# Side-chain requirements of a minibinder for a bacterial GTP pyrophosphokinase

A helical phenylalanine, contacted by both helices of the starting binder, is the most distinctive residue of this site on a bacterial GTP pyrophosphokinase.

Target sequence, possibly a single domain: MLEQAITIAVNAHQGQKDKNGMPYILHPLRIMFQGKNLDEKIVGVLHDTLEDTNITAEYLRSNGFPEHIIEAIIIVSRLETETYEEFILKTKQNTLAKQIKIYDLTDNLDVKRLTFVSTTDAERMNKYLKALQVLQTD

Starting 66-residue minibinder: HKKKKKEDDEEEEEELKKKQDAFLEALEKLLLKADKGGDKPSKKVKKKAWKKMLKLVLKFVKAEEQ

Co-folded model of the target and the binder:
Amino acid sequence: MLEQAITIAVNAHQGQKDKNGMPYILHPLRIMFQGKNLDEKIVGVLHDTLEDTNITAEYLRSNGFPEHIIEAIIIVSRLETETYEEFILKTKQNTLAKQIKIYDLTDNLDVKRLTFVSTTDAERMNKYLKALQVLQTD
Amino acid sequence: HKKKKKEDDEEEEEELKKKQDAFLEALEKLLLKADKGGDKPSKKVKKKAWKKMLKLVLKFVKAEEQ
């Protein structure tokens, strides 16, 4: 199942770049490696496919992924109708989605991959730090 | 004794992270080299590099499962 998830994510993210011009696929792979069990690795590598690619929940279901995996991926994909705060609170209520969002935010806060920190970057990082604090409190 | 076991687990986790980081760096170099292919990185060259990257990731993950 993990190998299938990797194949889907790699193919779906082909040609995508991050803001620094690096291959985007490296981000899902880093999240996958932070995973401590199979569920975390699968959701980690797939976590941006609904938001950033043409992959659908129905496609994942047809490929045999169990509903608790698909549900976590849906939950970590922000809806247009959600405020960022509503989105973070939603992810907090699902154990798997919460952990993946923590890994995701942690990866996005790794400033060593930036060439410099703009004002916009700093505002985004403060938003991410606040979100981490919400997710890591009981 | 529990302290020594915790230290052994931390060493294994750090070594695994080191292997993962080195592997990700190699993938980055592979993909960037395909993009730089002179003044004309062809669609075929980029697609071949992407397929090679996928094979390497699957091989790496399989080795970690053992």

All structures and binding outcomes here are computed, and none has been tested by experiment.

Binder Q20, F23, L24 and F60 surround that phenylalanine, target F33. The binder's first helix continues past target L26, M22 and P23 to a salt bridge with target K17, while its second covers target L2, I6 and V10. Each step makes substitutions in the parent sequence, the best binder so far.

## 1. L27Y, L31F, L54D

These substitutions render the binder far less sticky in the prediction, with no reliable pose. In the parent, L27 grazes target L26 and L29, L31 rests on target P23, and L54 covers target I6, T7 and V10. The aromatic rings may crowd the interface, and aspartate suits a nonpolar patch poorly.

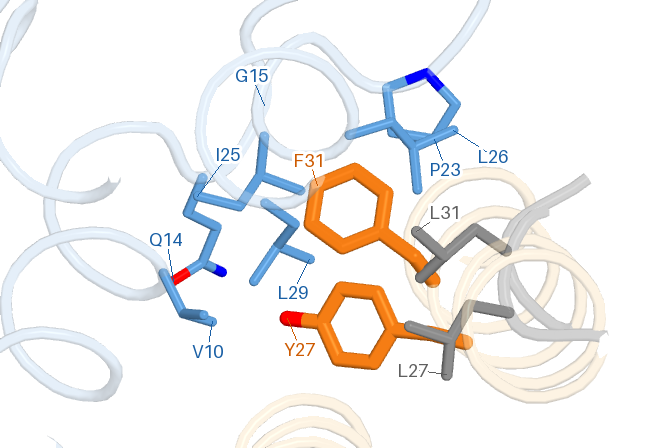
L31F and L27Y near target P23, I25, L26 and L29, with old side chains gray, new ones orange and target residues blue. The close-ups each come from a single predicted structure, whose polar contacts are dashed; the text goes by what most predictions agree on, which may be fewer bonds.

## 2. Q20F, L54V, V61L

Modelling places this variant far below the parent sequence. Binder F20 adds target L29 and R30 to its F33 contact, but binder F23 and L24 lose F33. The shorter V54 retains only target V10, L61 moves from target L2 and I6 to M32, and binder W50 loses its hydrogen bond to the V10 backbone. The new contacts appear to displace better ones.

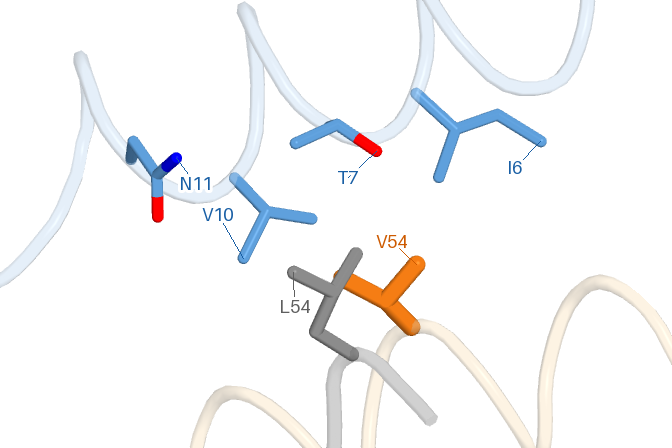
L54V beside target I6, T7, V10 and N11.

## 3. E28L, L58S, K62I

The predicted change in binding is a large decrease, and placement becomes uncertain. Parent E28 lies against target M22 and L26, L58 lies against target E3 and I6, and K62 only brushes E3. Serine probably leaves I6 poorly covered, though its effect is not isolated.

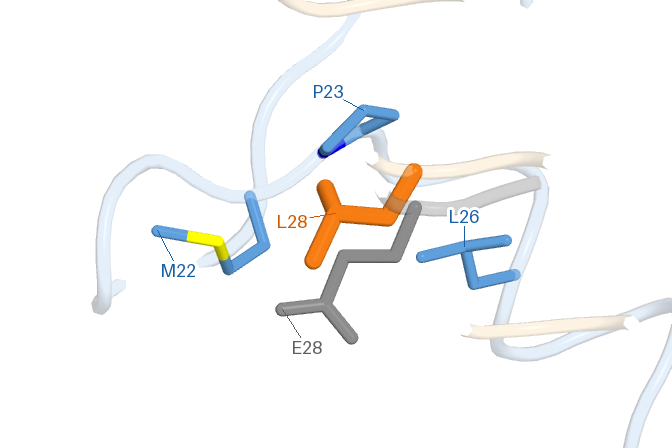
E28L beside target M22, P23 and L26.

## 4. E28D, L58S, F60T

This set makes the modelled binder much less sticky, without a dependable pose. All three side chains shrink, plausibly withdrawing packing from target M22 and L26 (position 28), I6 (position 58) and F33 (position 60). Aspartate preserves glutamate's charge but not its reach.

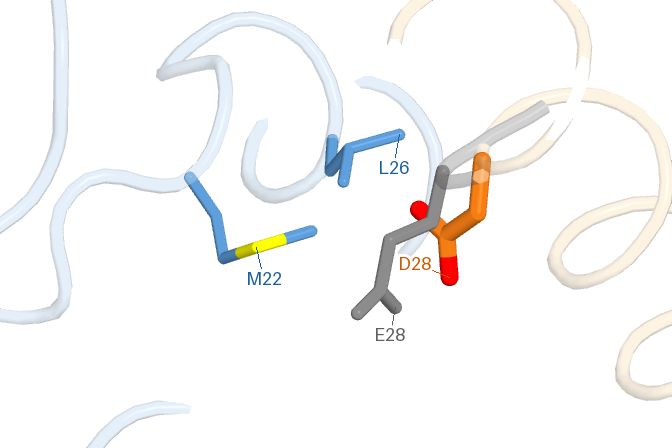
E28D beside target M22 and L26.

## 5. M53R, F60L, E64Y

The computed ranking puts this variant far beneath the parent, and its pose is unresolved. Parent M53 touches target V10 and I25, nonpolar neighbors that offer arginine no counter-charge. The other substitutions alter the surroundings of target F33, which F60 contacts and E64 skims.

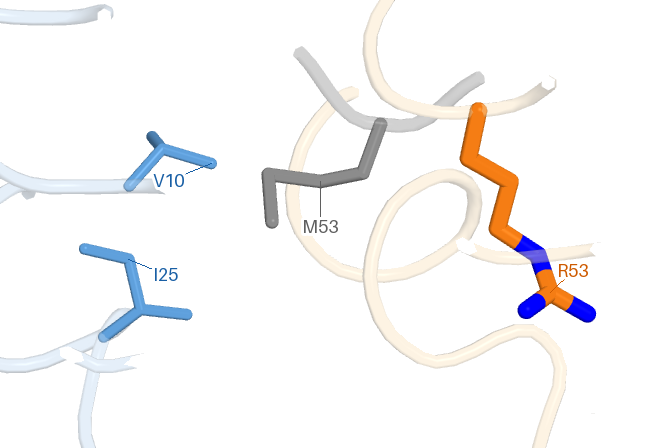
M53R near target V10 and I25, with the variant laid onto the earlier design's pose.

## 6. W50K, L54K, F60L

Predicted binding falls sharply, and no convincing complex forms. Parent W50 spreads across target V10, H13, Q14 and I25 and hydrogen-bonds to the V10 backbone. Lysine cannot reproduce that broad ring surface, a likely cost alongside the changes facing target I6 (position 54) and F33 (position 60).

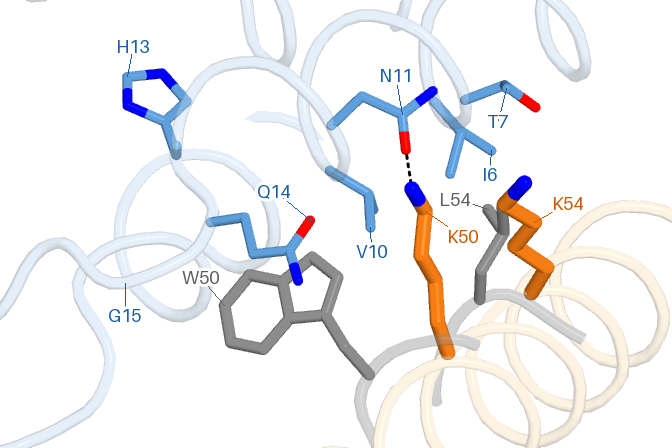
W50K and L54K near target I6, T7, V10, H13 and Q14.

## 7. K47L, L54K, L58F

These substitutions leave the binder less sticky in the model. Position 47 still only grazes target Q14, and F58 keeps target E3 and I6, but K54 retains just T7. Binder K62 gains a salt bridge to E3, while V61 loses target L2 and I6 and W50 loses its hydrogen bond. The second helix may sit less snugly.

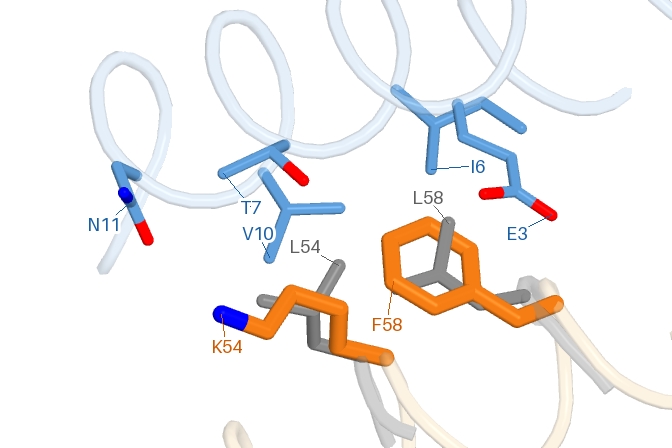
L54K and L58F beside target E3, I6, T7 and V10.

## 8. H1S, E7P, E65Q

The prediction places this variant above the parent sequence, which it replaces. Binder loop positions 1 and 7 have no lasting target contact before or after, and position 65 still skims target L2. Binder K62 now lies against target E3. Removing negative charge near E3 may help, but the contacts explain little of the gain.

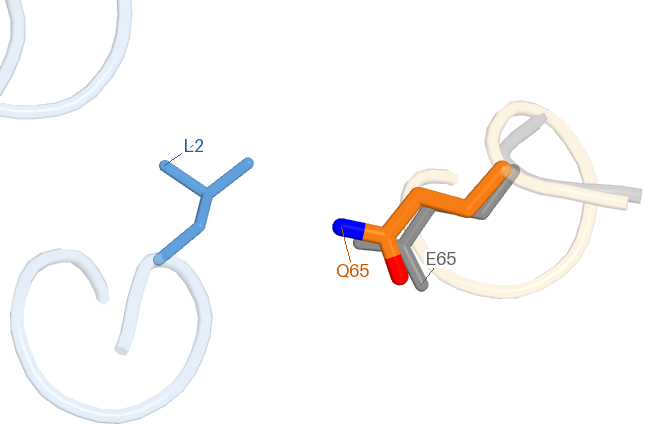
E65Q beside target L2.

## 9. K17R, Q20R, M53L

The predicted change is an increase in binding, and all three substitutions carry forward. Binder position 17 still makes no sustained contact. R20 keeps the packing against target F33 and adds a hydrogen bond to its backbone, despite the nearby positive charge of target K41. L53 holds target V10 but loses I25, while the W50 hydrogen bond and the K62 contact disappear. Arginine's new bond is a plausible but unproven source of the gain.

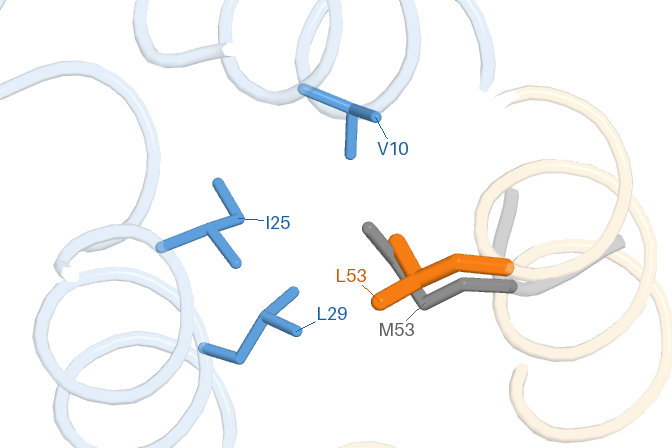
M53L beside target V10, I25 and L29.

## 10. R20Q, L27I, F60L

This combination renders the predicted binder less sticky. Q20 still touches target F33 and removes the like-charge pairing with target K41, but forfeits the backbone hydrogen bond. I27 settles against target L26, and L60 keeps F33. The lost bond, or the lost aromatic pairing with F33, may outweigh the added contact.

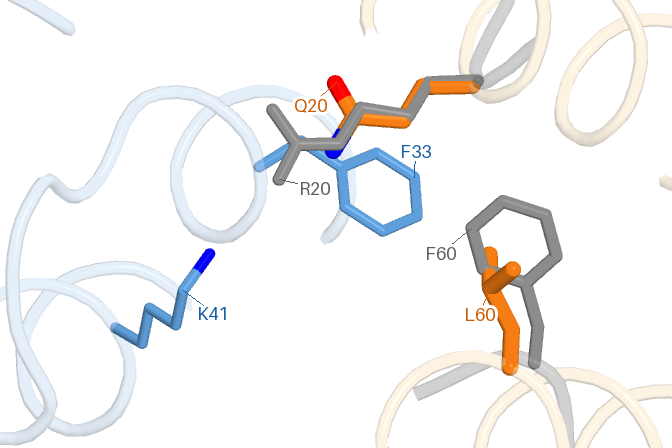
R20Q and F60L near target F33 and K41.

## 11. R20K, E28T, E64Y

Modelling ranks this variant far below the parent. K20 preserves both the packing and the backbone hydrogen bond at target F33, T28 keeps target M22 and L26, and Y64 gives up only a faint F33 contact. The contacts do not explain so large a drop, and the hydrogen bond alone evidently does not secure a good prediction.

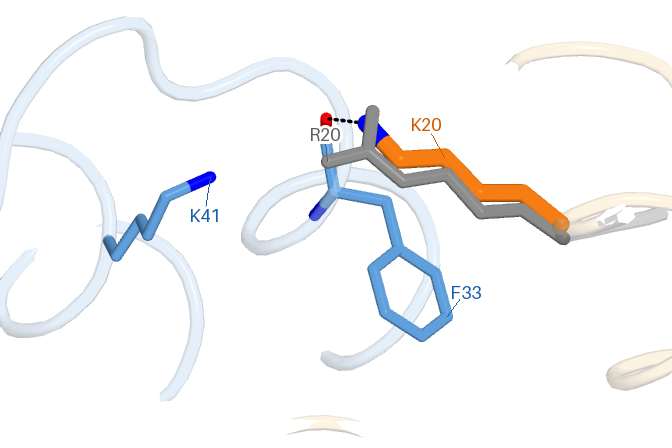
R20K near target F33 and K41.

## 12. R20F, E28F, D35A

Computed binding shows a large decrease, with no trustworthy pose. Phenylalanine at 20 lacks arginine's hydrogen-bonding group for target F33, and alanine cannot maintain the D35 salt bridge to target K17. F28 may also crowd target M22 and L26.

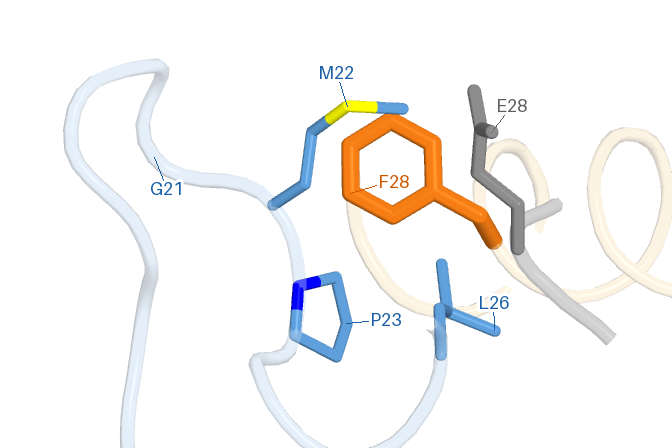
E28F beside target G21, M22, P23 and L26.

## 13. K2L, L32M, L54K

These substitutions make the modelled binder about as sticky as the parent, which is retained. Binder position 2 remains out of contact, and position 32 trades target M22 for P23. K54 loses target I6 but keeps T7 and V10 and hydrogen-bonds to N11, while binder W50 gains target G15. Lysine seems able to lay its carbon chain on the patch when its tip finds a polar partner, a bond absent in step 7.

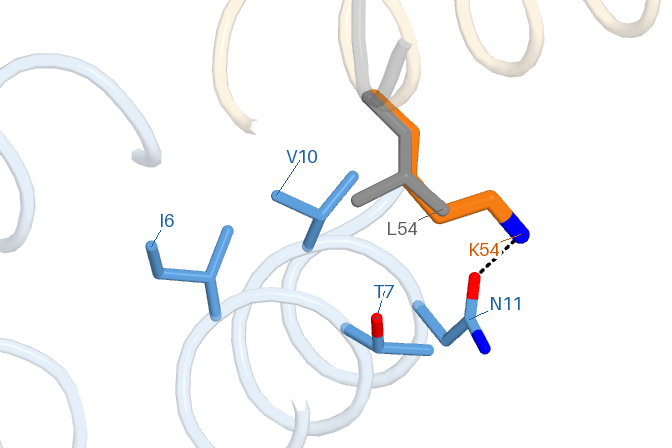
L54K beside target I6, T7, V10 and N11.

## 14. D35Q, E64V, Q65M

The prediction sets this variant far below the parent sequence. Q35 merely brushes target K17 and P23, so the salt bridge is gone. V64 loses its slight contact with target F33, M65 shifts from target L2 to K41, and binder L24 loses target L29. Binder K62 gains a salt bridge to target E3, which apparently cannot make up for these losses.

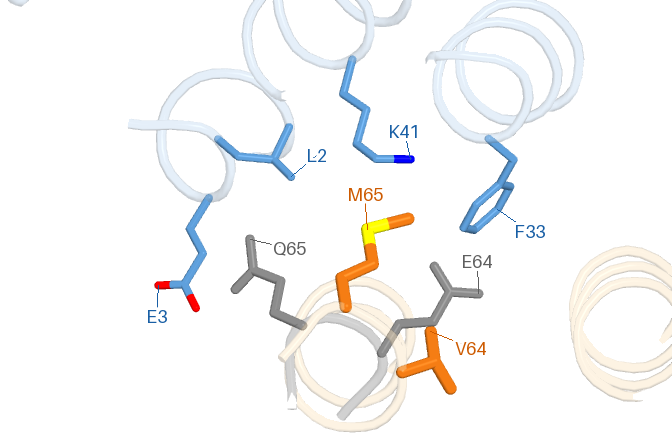
Q65M and E64V near target L2, E3, F33 and K41.

## 15. R20E, L27E, L31Q

The expected change in binding is a steep decrease, and the pose is uncertain. Glutamate at 20 might complement target K41, but cannot donate a hydrogen bond to the F33 backbone. E27 and Q31 bring polar groups toward target L26, L29 and P23, where shedding water is probably costly.

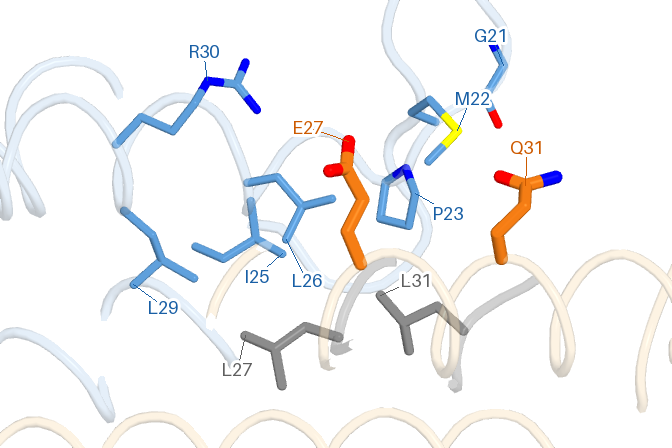
L27E and L31Q near target P23, L26, L29 and R30.

## 16. L27I, L31M, L53R

This set renders the binder far less sticky in the model, with no settled placement. I27 was compatible with a pose in step 10, and M31 offers target P23 another nonpolar side chain. Arginine facing target V10 is therefore the likeliest problem, as in step 5.

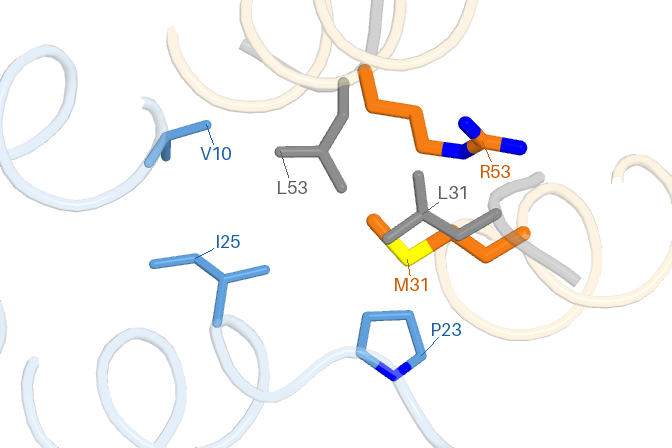
L31M and L53R near target V10, P23 and I25.

## 17. L53Y, L58E, F60Q

Modelling places this variant far beneath the parent and yields no reliable pose. Tyrosine may be too bulky beside target V10, E58 brings a like charge toward target E3 and a polar group toward I6, and Q60 removes a ring from beside target F33.

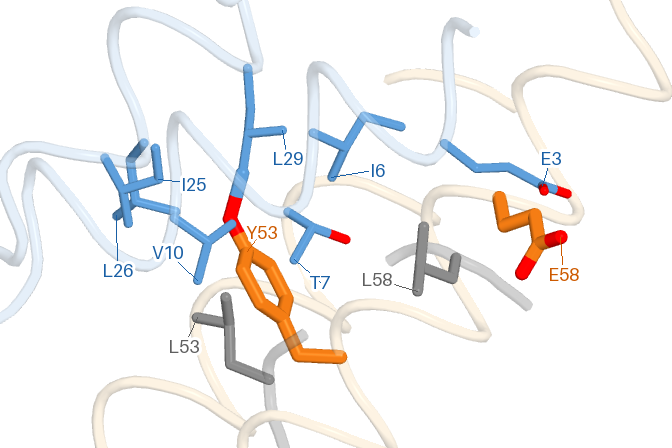
L53Y and L58E near target E3, I6, V10 and I25.

## The best design and what the target wants

The best design is that of step 9, carrying H1S, E7P, K17R, Q20R, M53L and E65Q. It is predicted to bind better than the start, with a confidently modelled interface.

Final sequence: SKKKKKPDDEEEEEELRKKRDAFLEALEKLLLKADKGGDKPSKKVKKKAWKKLLKLVLKFVKAEQQ

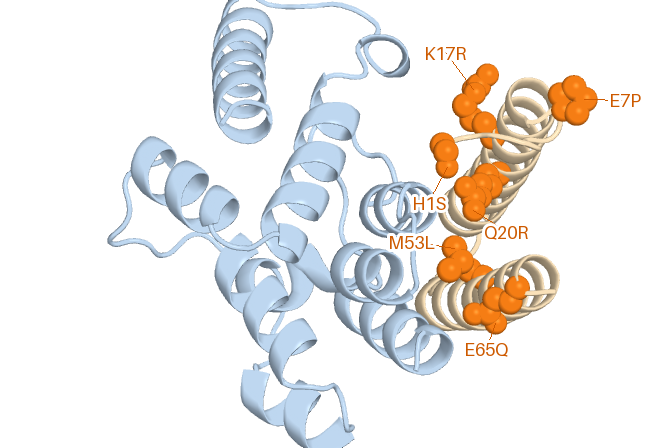
The final complex, with the target pale blue, the binder pale orange and side chains that differ from the start shown as orange spheres.

Because substitutions always come in groups, preferences at single positions are inferences. Around target F33, the predictions favor binder F23, L24 and F60, together with an arginine at 20 that reaches the backbone. Along the first helix, they favor glutamate at 28 against target M22 and L26, leucines at 27 and 31, and aspartate at 35 paired with target K17.

On the second helix, they favor a broad tryptophan at 50 beside target V10, H13, Q14 and I25, and aliphatic L53, L54, V57, L58 and V61 over target L2, I6, V10 and L29. Lysine at 54 can be tolerated, apparently when it reaches target N11.

The predictions argue against arginine or tyrosine at 53, aspartate at 54, serine or glutamate at 58, polar replacements at 60, and loss of the D35 salt bridge. They give no support to adding aromatic bulk at 20, 27, 28 or 31.